The starting design is an antibody Fv modelled against a DUF2158 domain-containing protein from Adhaeribacter rhizoryzae, possibly just one domain of it. Every structure and change in binding here is a computed prediction, unchecked by experiment.

Target: MLPCYYLPSSTALNFLLTNFYFKNMPKNFKTGDSVILKSGNKMMTVDYLTKTGLYNCRWYEGMALKEATFNPEDLLLKNRKHG

Starting design: VH: QVQLTESGPGLVAPSQSLSITCTVSGFSLKDYYMHWVRQPPGKGLEWLVVIDTEGDPLYNSALKSRLSISKDNSKSQVFLKMNSLQTDDTAMYYCARLTLNNYWGQGTTLTVSS VL: DIELTQSPATLSVTPGDSVSLSCRASQSVNIGLHWYQQKSHESPRLLIKYASELASGIPSRFSGSGSGTDFTLSINSVETEDFGMYFCQQSNKDPYTFGGGTKLEIK

The predicted pose of the binder on its target:
């Protein structure tokens, strides 16, 4: 069988479908992730998930440590720490 | 499209229990936090409870002794129970999905009266 | 629990007026303060999130400001469809709490 690598890419299709589903799935951030608000450019670090399903995030303004909670749909992941 | 629909008994006598159901469509209930909020006639909104994706609740502390929440992911239903009803529990009861997008049901009216 | 106090309780205005509604938190909520509109016989509608960000589809005559404990919702040139109830809600500390509301009514 000459074109065994002619797989109609069910792998490529699965990749596209997986990427499409990830864009539409609820977001799951991890402690230590670097995130921003979709509406802004402030880099924040994810601290923890609240019992109401928001993420507490921390950032610095000068020397002052700030924190607030954010709806996961308003956040974008910028960097994930491996540990 | 995302839809949330509350259903309940409408009229209940004092000291009885409320059971209301939120039926959802357009999303998988297992993936979202769900909230209940009530509104007495002509008054403001009072947050009651949230249930997380694992089924664990956080209750409004003032009402915790009278509230119980559960869900059935396979039926796409969230259940709210409130015991020992009094006339000041008369309100519109809303279910809502607030975590990722802001969706509210149309509400169901509860009247507690003899 | 964080108490949210809204003032005034009622605001009577003529269409075209500009107005400001106040929400004060009993302790800091940073920017985790949101505004809802509720018209008669309707469910609440999100207007402003994180103190100042317009929600999708909300007209630019609405704006929000503040952080910490003092917050303001402003409506520039009130239109007839704007009459109704306005609530603030905080999500910065569990549990969520709502203000008592401000009724915007026609004078």
């Amino acid at each position: 069988m000459l074109p065994c690598y002619y797989l109609p890419s069910s792998t490529a299709l699965n990749f596209l479908l997986t990427n499409f589903y990830f864009k539409n799935m609820p977001k799951n951030f991890k402690t230590g992730d670097s995130v921003i608000l979709k509406s802004g450019n402030k880099m924040m670090t994810v601290d923890y998930l609240t019992k109401t399903g928001l993420y507490n995030c921390r950032w610095y303004e000068g020397m002052a440590l700030k924190e607030a909670t954010f709806n996961p749909e308003d956040l974008l992941l910028k960097n994930r720490k491996h540990g | 499209q995302v839809q949330l629909t509350e259903s309940g008994p409408g009229l209940v006598a004092p000291s009885q229990s409320l059971s209301i159901t939120c039926t959802v469509s357009g999303f998988s209930l297992k993936d979202y936090y769900m909230h209940w909020v009530r509104q007495p006639p002509g008054k403001g909104l009072e947050w009651l409870v949230v249930i997380d994706t694992e089924g664990d609740p956080l209750y409004n502390s003032a009402l915790k002794s009278r509230l119980s929440i559960s869900k059935d992911n396979s039926k796409s239903q969230v259940f709210l129970k409130m015991n020992s009803l009094q006339t000041d529990d008369t309100a519109m009861y809303y279910c809502a999905r607030l975590t990722l997008n802001n969706y509210w049901g149309q509400g169901t009216t509860l009247t507690v009266s003899s | 629990d964080i108490e949210l106090t809204q003032s005034p309780a009622t605001l009577s205005v003529t269409p075209g007026d500009s107005v400001s509604l106040s929400c004060r938190a009993s302790q800091s909520v940073n920017i985790g303060l949101h505004w809802y509109q509720q018209k008669s016989h309707e469910s609440p509608r999100l207007l402003i999130k994180y103190a100042s960000e317009l929600a999708s589809g909300i007209p630019s005559r609405f704006s929000g400001s503040g952080s910490g404990t003092d917050f303001t919702l402003s409506i520039n040139s009130v239109e007839t469809e704007d009459f109704g109830m306005y609530f603030c809600q905080q999500s910065n500390k569990d549990p969520y709490t709502f203000g008592g509301g401000t009724k915007l009514e026609i004078k």

Numbering runs sequentially along each chain, and binder residues are marked heavy or light. The Fv sits on the target's 67–74 stretch, a strand leading into a helix, and on its 51–54 turn. Light Y50 packs against target L37, F70 and D74, hydrogen bonding to D74 and the N71 backbone, while light K49 forms a salt bridge with D74. Heavy CDR3 meets target N71 and E73, and light CDR3 binds the T69 backbone. Heavy Y33, heavy V50 and light Y96 surround target T52.

Each design is compared with the template, the best design so far.

## Design 1

Q: My colleague expects heavy Y33R and V50I with light N92G and Y96F to bind more poorly than the template. Does the prediction agree?

A: Yes, predicted binding is far weaker, and no reliable pose emerges. Heavy Y33, heavy V50 and light Y96 all packed on target T52, and light N92 bonded to the T69 backbone. Remodelling so much of the T52 pocket may be costly, but no single swap can be blamed.

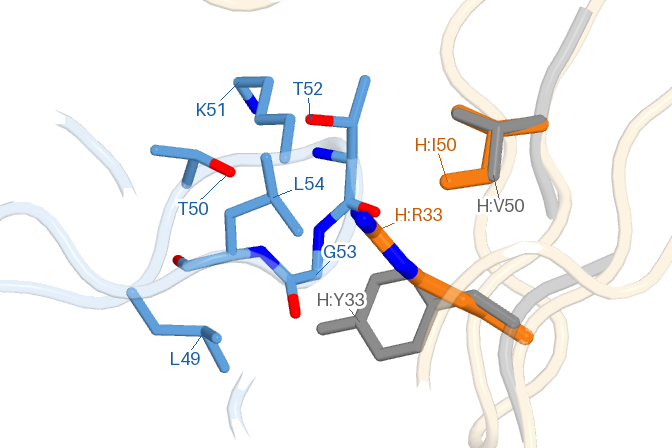
Heavy Y33R and V50I are overlaid on the template's pose near target T52 and G53, with old side chains gray, new ones orange and target residues blue. These views use one predicted model apiece and draw its polar contacts as dashes; the text goes by what most predictions agree on, which may be fewer bonds.

## Design 2

Q: How do heavy Y33L and L98H with light Y50H affect predicted recognition?

A: It suffers badly, and the binder cannot be placed with confidence. Heavy Y33 covered target T52 and G53, and heavy L98 bonded through its backbone to N71. The shorter histidine at light 50 probably cannot match tyrosine's reach to target D74, though its effect is not isolated.

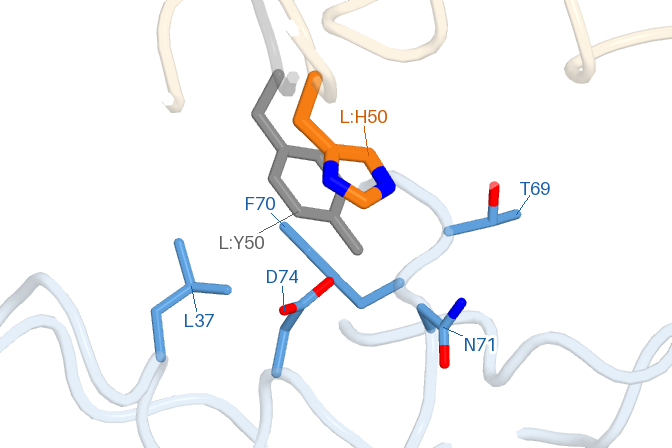
Light Y50H is overlaid on the template's pose near target F70, N71 and D74.

## Design 3

Q: With heavy L100V and N101K plus light Y50R and S91A, is the design predicted to bind more strongly?

A: No, far more weakly, with no dependable pose. Heavy L100 and N101 lay against target E73, and light S91 bonded to T69. New positive charges might seem suited to target E73 and D74, but here they apparently cannot offset what is lost, including the light Y50 ring.

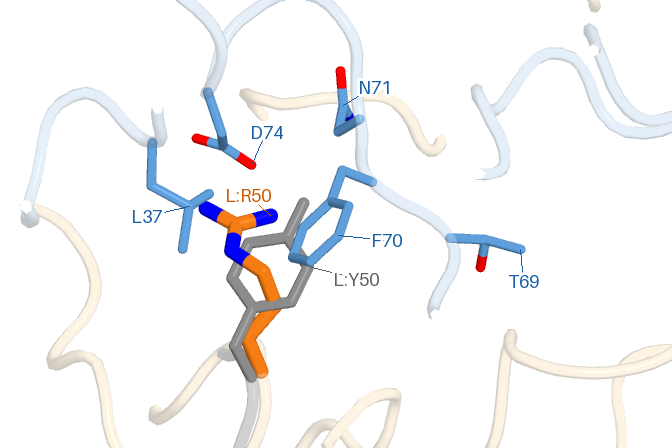
Light Y50R is overlaid on the template's pose near target L37, F70 and D74.

## Design 4

Q: Is my colleague right that heavy L58N with light I31L, Y50T and S91E lowers predicted affinity?

A: Yes, sharply, and the pose is uncertain. Heavy L58 packed on target K51, and light I31 and Y50 both on F70. Threonine is probably too short to replace that tyrosine, and glutamate at light 91 may fit poorly beside target T69. The starting design remains the template.

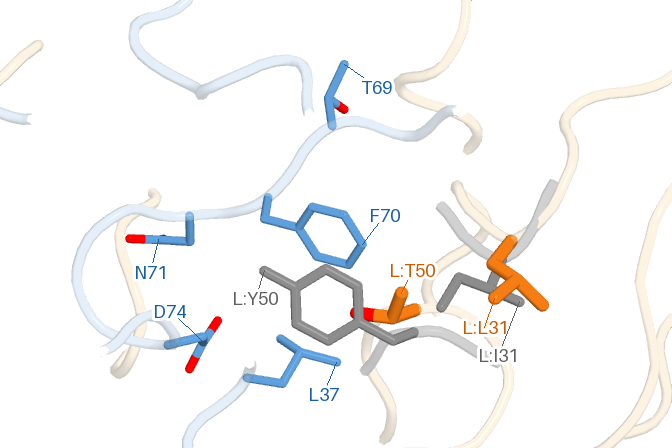
Light Y50T and I31L are overlaid on the template's pose near target F70 and D74.

## Design 5

Q: Could you help me understand what light S91T does to modelled recognition?

A: It improves, and this design becomes the template. Threonine keeps the backbone hydrogen bond to target T69 and adds a methyl group, which may help fill the space near L54. Light Y96 gains a hydrogen bond to target T52, and heavy L100 shifts its packing from E73 to N71. Heavy L98 loses its bond to N71 and light N30 leaves A68, so the contacts only partly explain the gain.

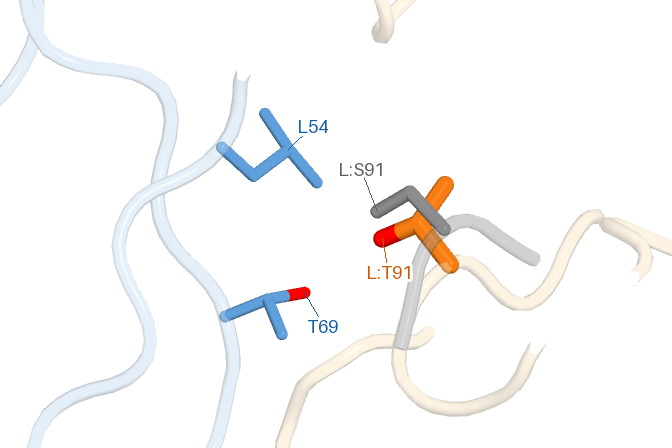
Light S91T is shown with target L54 and T69.

## Design 6

Q: Is the light I31F design a stronger binder in the prediction?

A: No, it is predicted to be weaker. Isoleucine packed on target F70, whereas phenylalanine lies against W59 instead. The ring seems too large for the original spot, and its new partner apparently does not compensate.

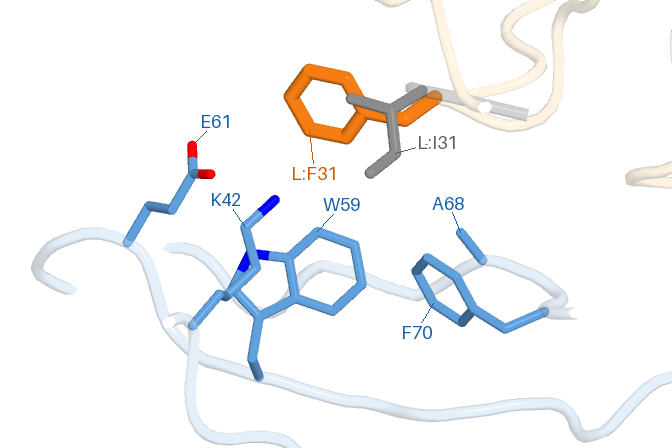
Light I31F is shown with target W59, A68 and F70.

## Design 7

Q: Do heavy H35N, R97V and L100I with light I31V weaken computed binding, as my colleague suspects?

A: Yes, greatly, leaving no trustworthy pose. Heavy L100 packed on target N71 and light I31 on F70, while heavy H35 and R97 only grazed T52 and E73. Removing a positive charge near E73 could matter, as could disturbing the loop's support, but the cause is unresolved.

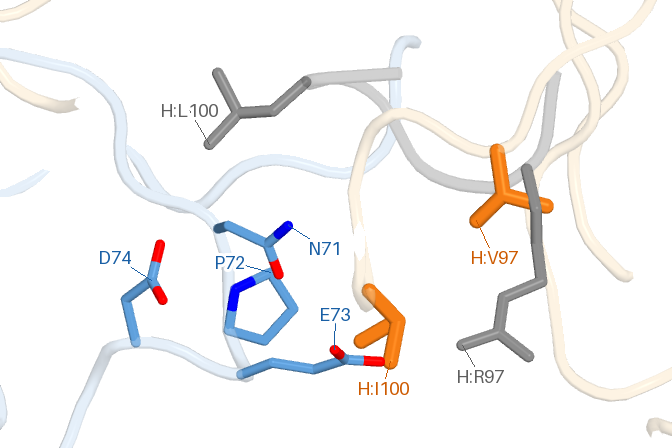
Heavy L100I and R97V are overlaid on the template's pose near target N71 and E73.

## Design 8

Q: What happens to predicted recognition with heavy L58H and T99S plus light N92R?

A: It improves, and all three swaps enter the template. Heavy H58 packs on target K51 as leucine did. Heavy 99, previously just brushing G53 and L54, now bonds to N71 through its backbone and also to E73. Light 92 trades its contacts with A68 and T69 for a salt bridge with target E67. Heavy H35 also packs on T52, and light T91 adds a bond to T69. Better polar pairing plausibly helps, though the credit cannot be divided.

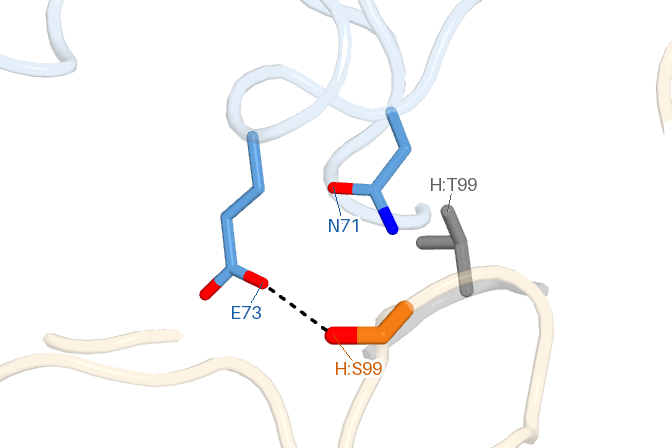
Heavy T99S is shown with target N71 and E73, with the old binder overlaid on the new pose.

## Design 9

Q: Does the model make heavy Y33H with light K49T, Y50F and Y96R a stronger binder?

A: No, a much weaker one, without a credible pose. Target D74 loses both the light K49 charge and the light Y50 hydroxyl, while T52 loses its two neighbouring tyrosines. Damage at either site could account for this.

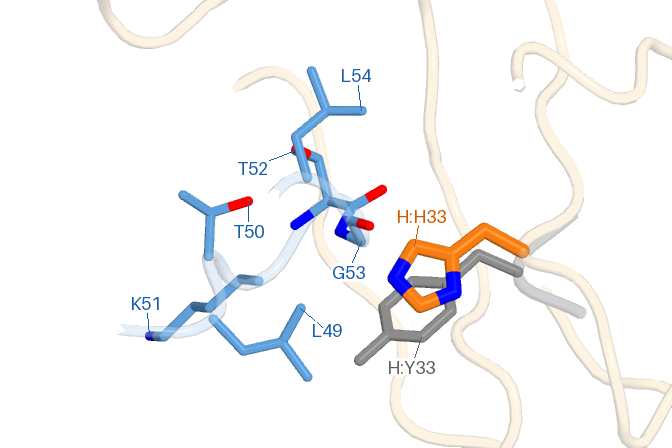
Heavy Y33H is overlaid on the template's pose near target T52 and G53.

## Design 10

Q: My colleague thinks heavy Y33F and H58F with light Y50F will bind more poorly. Is that the prediction?

A: Yes, far more poorly, and the placement is again uncertain. All three positions keep a ring, so aromatic character alone seems insufficient. Phenylalanine at light 50 cannot make tyrosine's hydrogen bonds to target D74 and the N71 backbone. That is a plausible cause, although the heavy swaps beside target K51 and T52 may contribute.

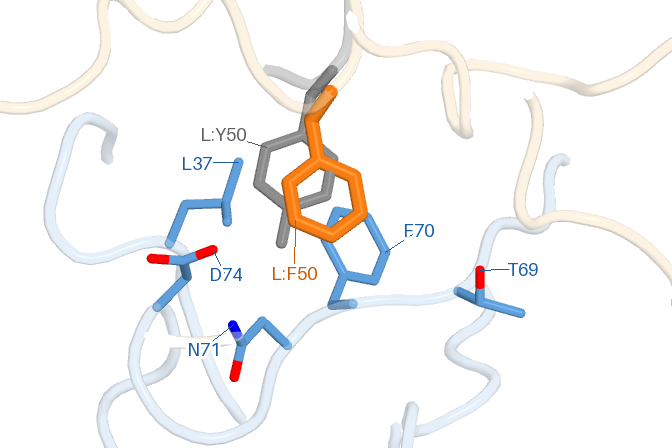
Light Y50F is overlaid on the template's pose near target N71 and D74.

## Design 11

Q: I wonder how heavy L100G with light G32N, E53I and Y96L changes modelled recognition.

A: It improves, and this design becomes the template. Light 32 had no lasting contact, but asparagine packs on target A68 and T69 and bonds to both the backbone and side chain of T69. Light I53 still packs on S39, giving up a hydrogen bond but removing a negative charge near target D74. Light L96 keeps only the packing on T52, and heavy H35 loosens its hold there.

Heavy 100 exchanges packing on target N71 for a backbone bond, and heavy L98 regains its own. Light I31 shifts contact from W59 to A68, and light R92 bonds to N56. The new bonds and reduced repulsion are likely contributors, though neither is tested alone.

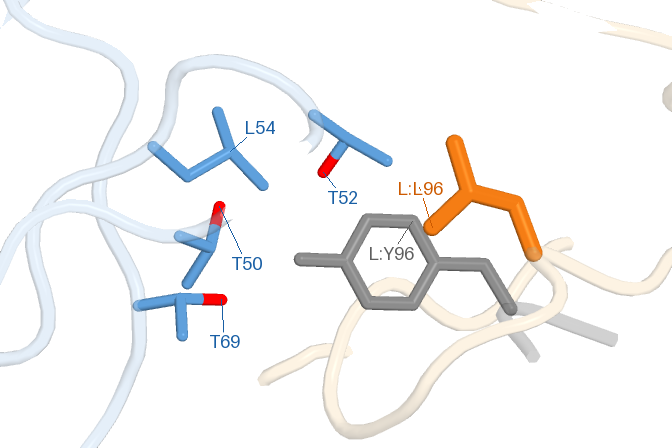
Light Y96L is shown with target T52 and L54.

## Design 12

Q: Is the heavy L98M design predicted to be stronger than the template?

A: No, it is about equivalent, so leucine stays. Both residues bond to target N71 through the backbone, which probably explains why a similar side chain changes little.

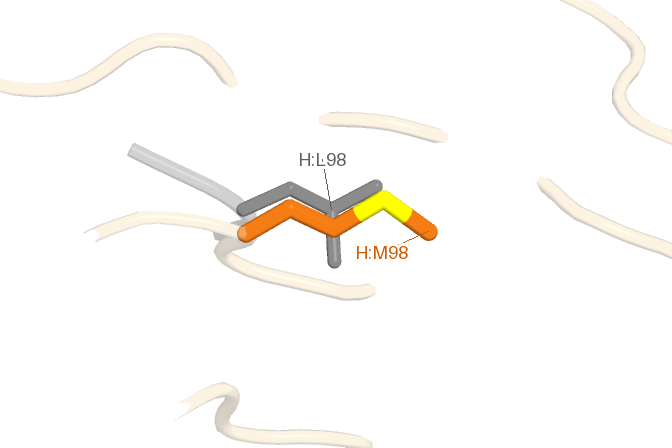
Heavy L98M is shown with no target residue close enough to draw.

## Design 13

Q: Would light N32S, T91S and R92N reduce predicted binding, as my colleague believes?

A: Yes, by a wide margin. Light S32 keeps the bond to the target T69 backbone but loses the packing and the bond to its side chain. Light S91 no longer packs on L54, and light N92 loses the N56 bond, merely skimming E67 to T69. Shortening all three side chains appears to loosen the grip on this strand.

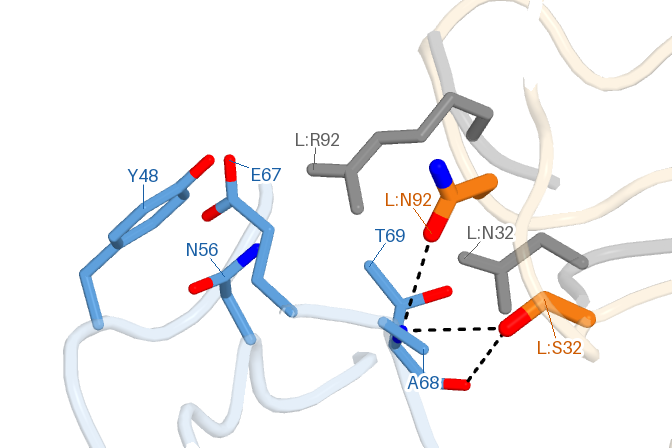
Light N32S and R92N are shown with target N56, E67, A68 and T69.

## Design 14

Q: What effect do heavy H35T, V50Y and L98Y have on computed recognition?

A: It falls steeply. Heavy T35 loses its faint contact with target T52, and the tyrosine at heavy 50 hardly meets T52, where valine packed. Heavy 98 and G100 both lose their bonds to N71, and heavy H58 leaves K51. The bulky rings may push the heavy chain away, outweighing light-chain gains such as the R92 salt bridge to target E67.

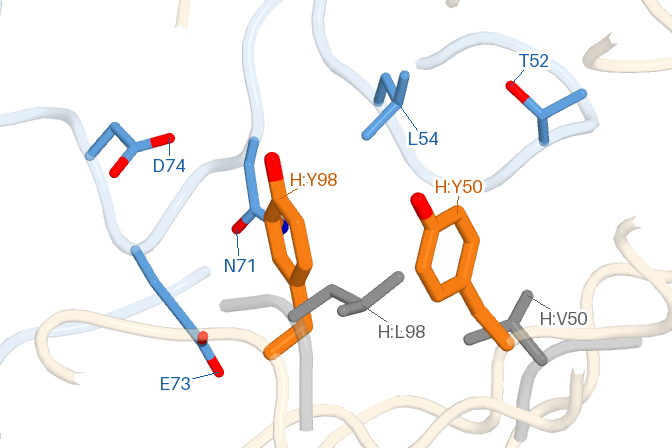
Heavy L98Y and V50Y are shown near target T52 and N71, with the old binder overlaid on the new pose.

## Design 15

Q: Is the design with heavy H35N and L98K plus light I31Y expected to bind more strongly?

A: No, the prediction is weaker. Light Y31 leaves target A68 and F70 for W59, echoing the lone phenylalanine swap and making it a likely contributor. Heavy K98 keeps the backbone bond to N71, but heavy G100 loses its own, and heavy N35 makes no lasting contact. Light R92 regains the E67 salt bridge, apparently without compensating.

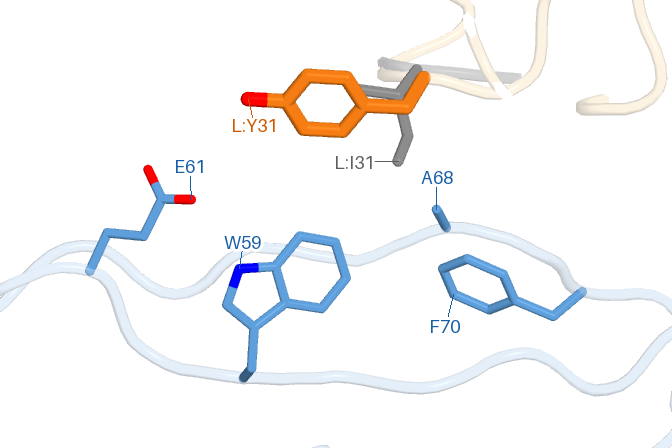
Light I31Y is shown with target W59, A68 and F70.

## Design 16

Q: Is it true, as my colleague thinks, that heavy K30T weakens predicted binding?

A: No, it is comparable, and the template stays. Neither residue has a persistent contact with the target. Elsewhere, light R92 pairs with target E67 and light I31 leaves A68, with no clear net effect.

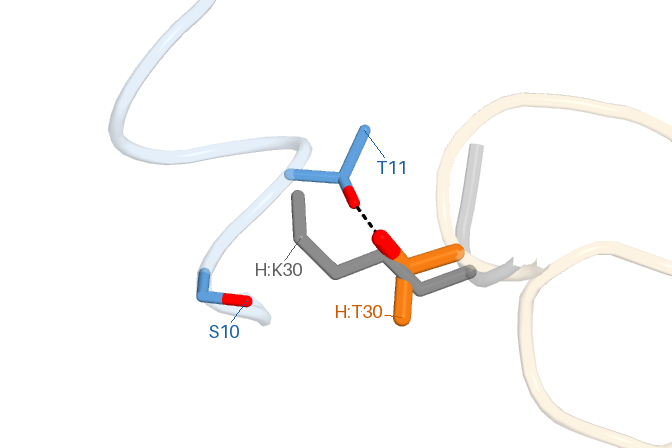
Heavy K30T is shown near target S10 and T11, with the old binder overlaid on the new pose.

## What the target wants

Design 11 is the best overall, with a confidently modelled interface and far better predicted binding than the start. It carries heavy L58H, T99S and L100G, and light G32N, E53I, S91T, N92R and Y96L.

Final design: VH: QVQLTESGPGLVAPSQSLSITCTVSGFSLKDYYMHWVRQPPGKGLEWLVVIDTEGDPHYNSALKSRLSISKDNSKSQVFLKMNSLQTDDTAMYYCARLSGNNYWGQGTTLTVSS VL: DIELTQSPATLSVTPGDSVSLSCRASQSVNINLHWYQQKSHESPRLLIKYASILASGIPSRFSGSGSGTDFTLSINSVETEDFGMYFCQQTRKDPLTFGGGTKLEIK

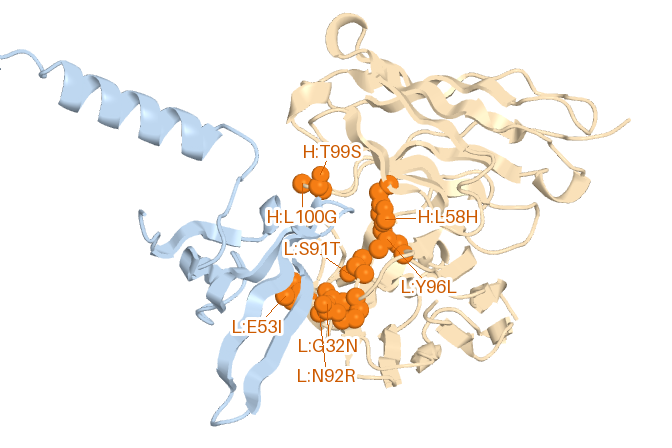
The final complex is shown with the target pale blue, the binder pale orange and side chains that differ from the start as orange spheres.

Along the target's 67–70 strand, the predictions favor hydrogen bonding with close packing. Light N32 and T91 hold T69, a compact light I31 fits against A68 and F70, and the long light R92 reaches N56 or E67. Of the adopted swaps, only light S91T shows its benefit alone.

Around target N71 and D74, the predictions favor tyrosine at light 50, a positive light K49 and a neutral light 53. Heavy 98 and 100 bind N71 through their backbones, with leucine or methionine serving at 98 and glycine at 100. Target T52 is enclosed by heavy Y33, W47 and V50 and light L96, with heavy H58 alongside on K51.

The predictions disfavor aromatic rings at light 31, shortening light 32, 91 and 92 together, and the combination that puts tyrosines at heavy 50 and 98. Every design replacing light Y50 or heavy Y33 fares far worse in the model, always alongside other swaps, so keeping both is the cautious choice.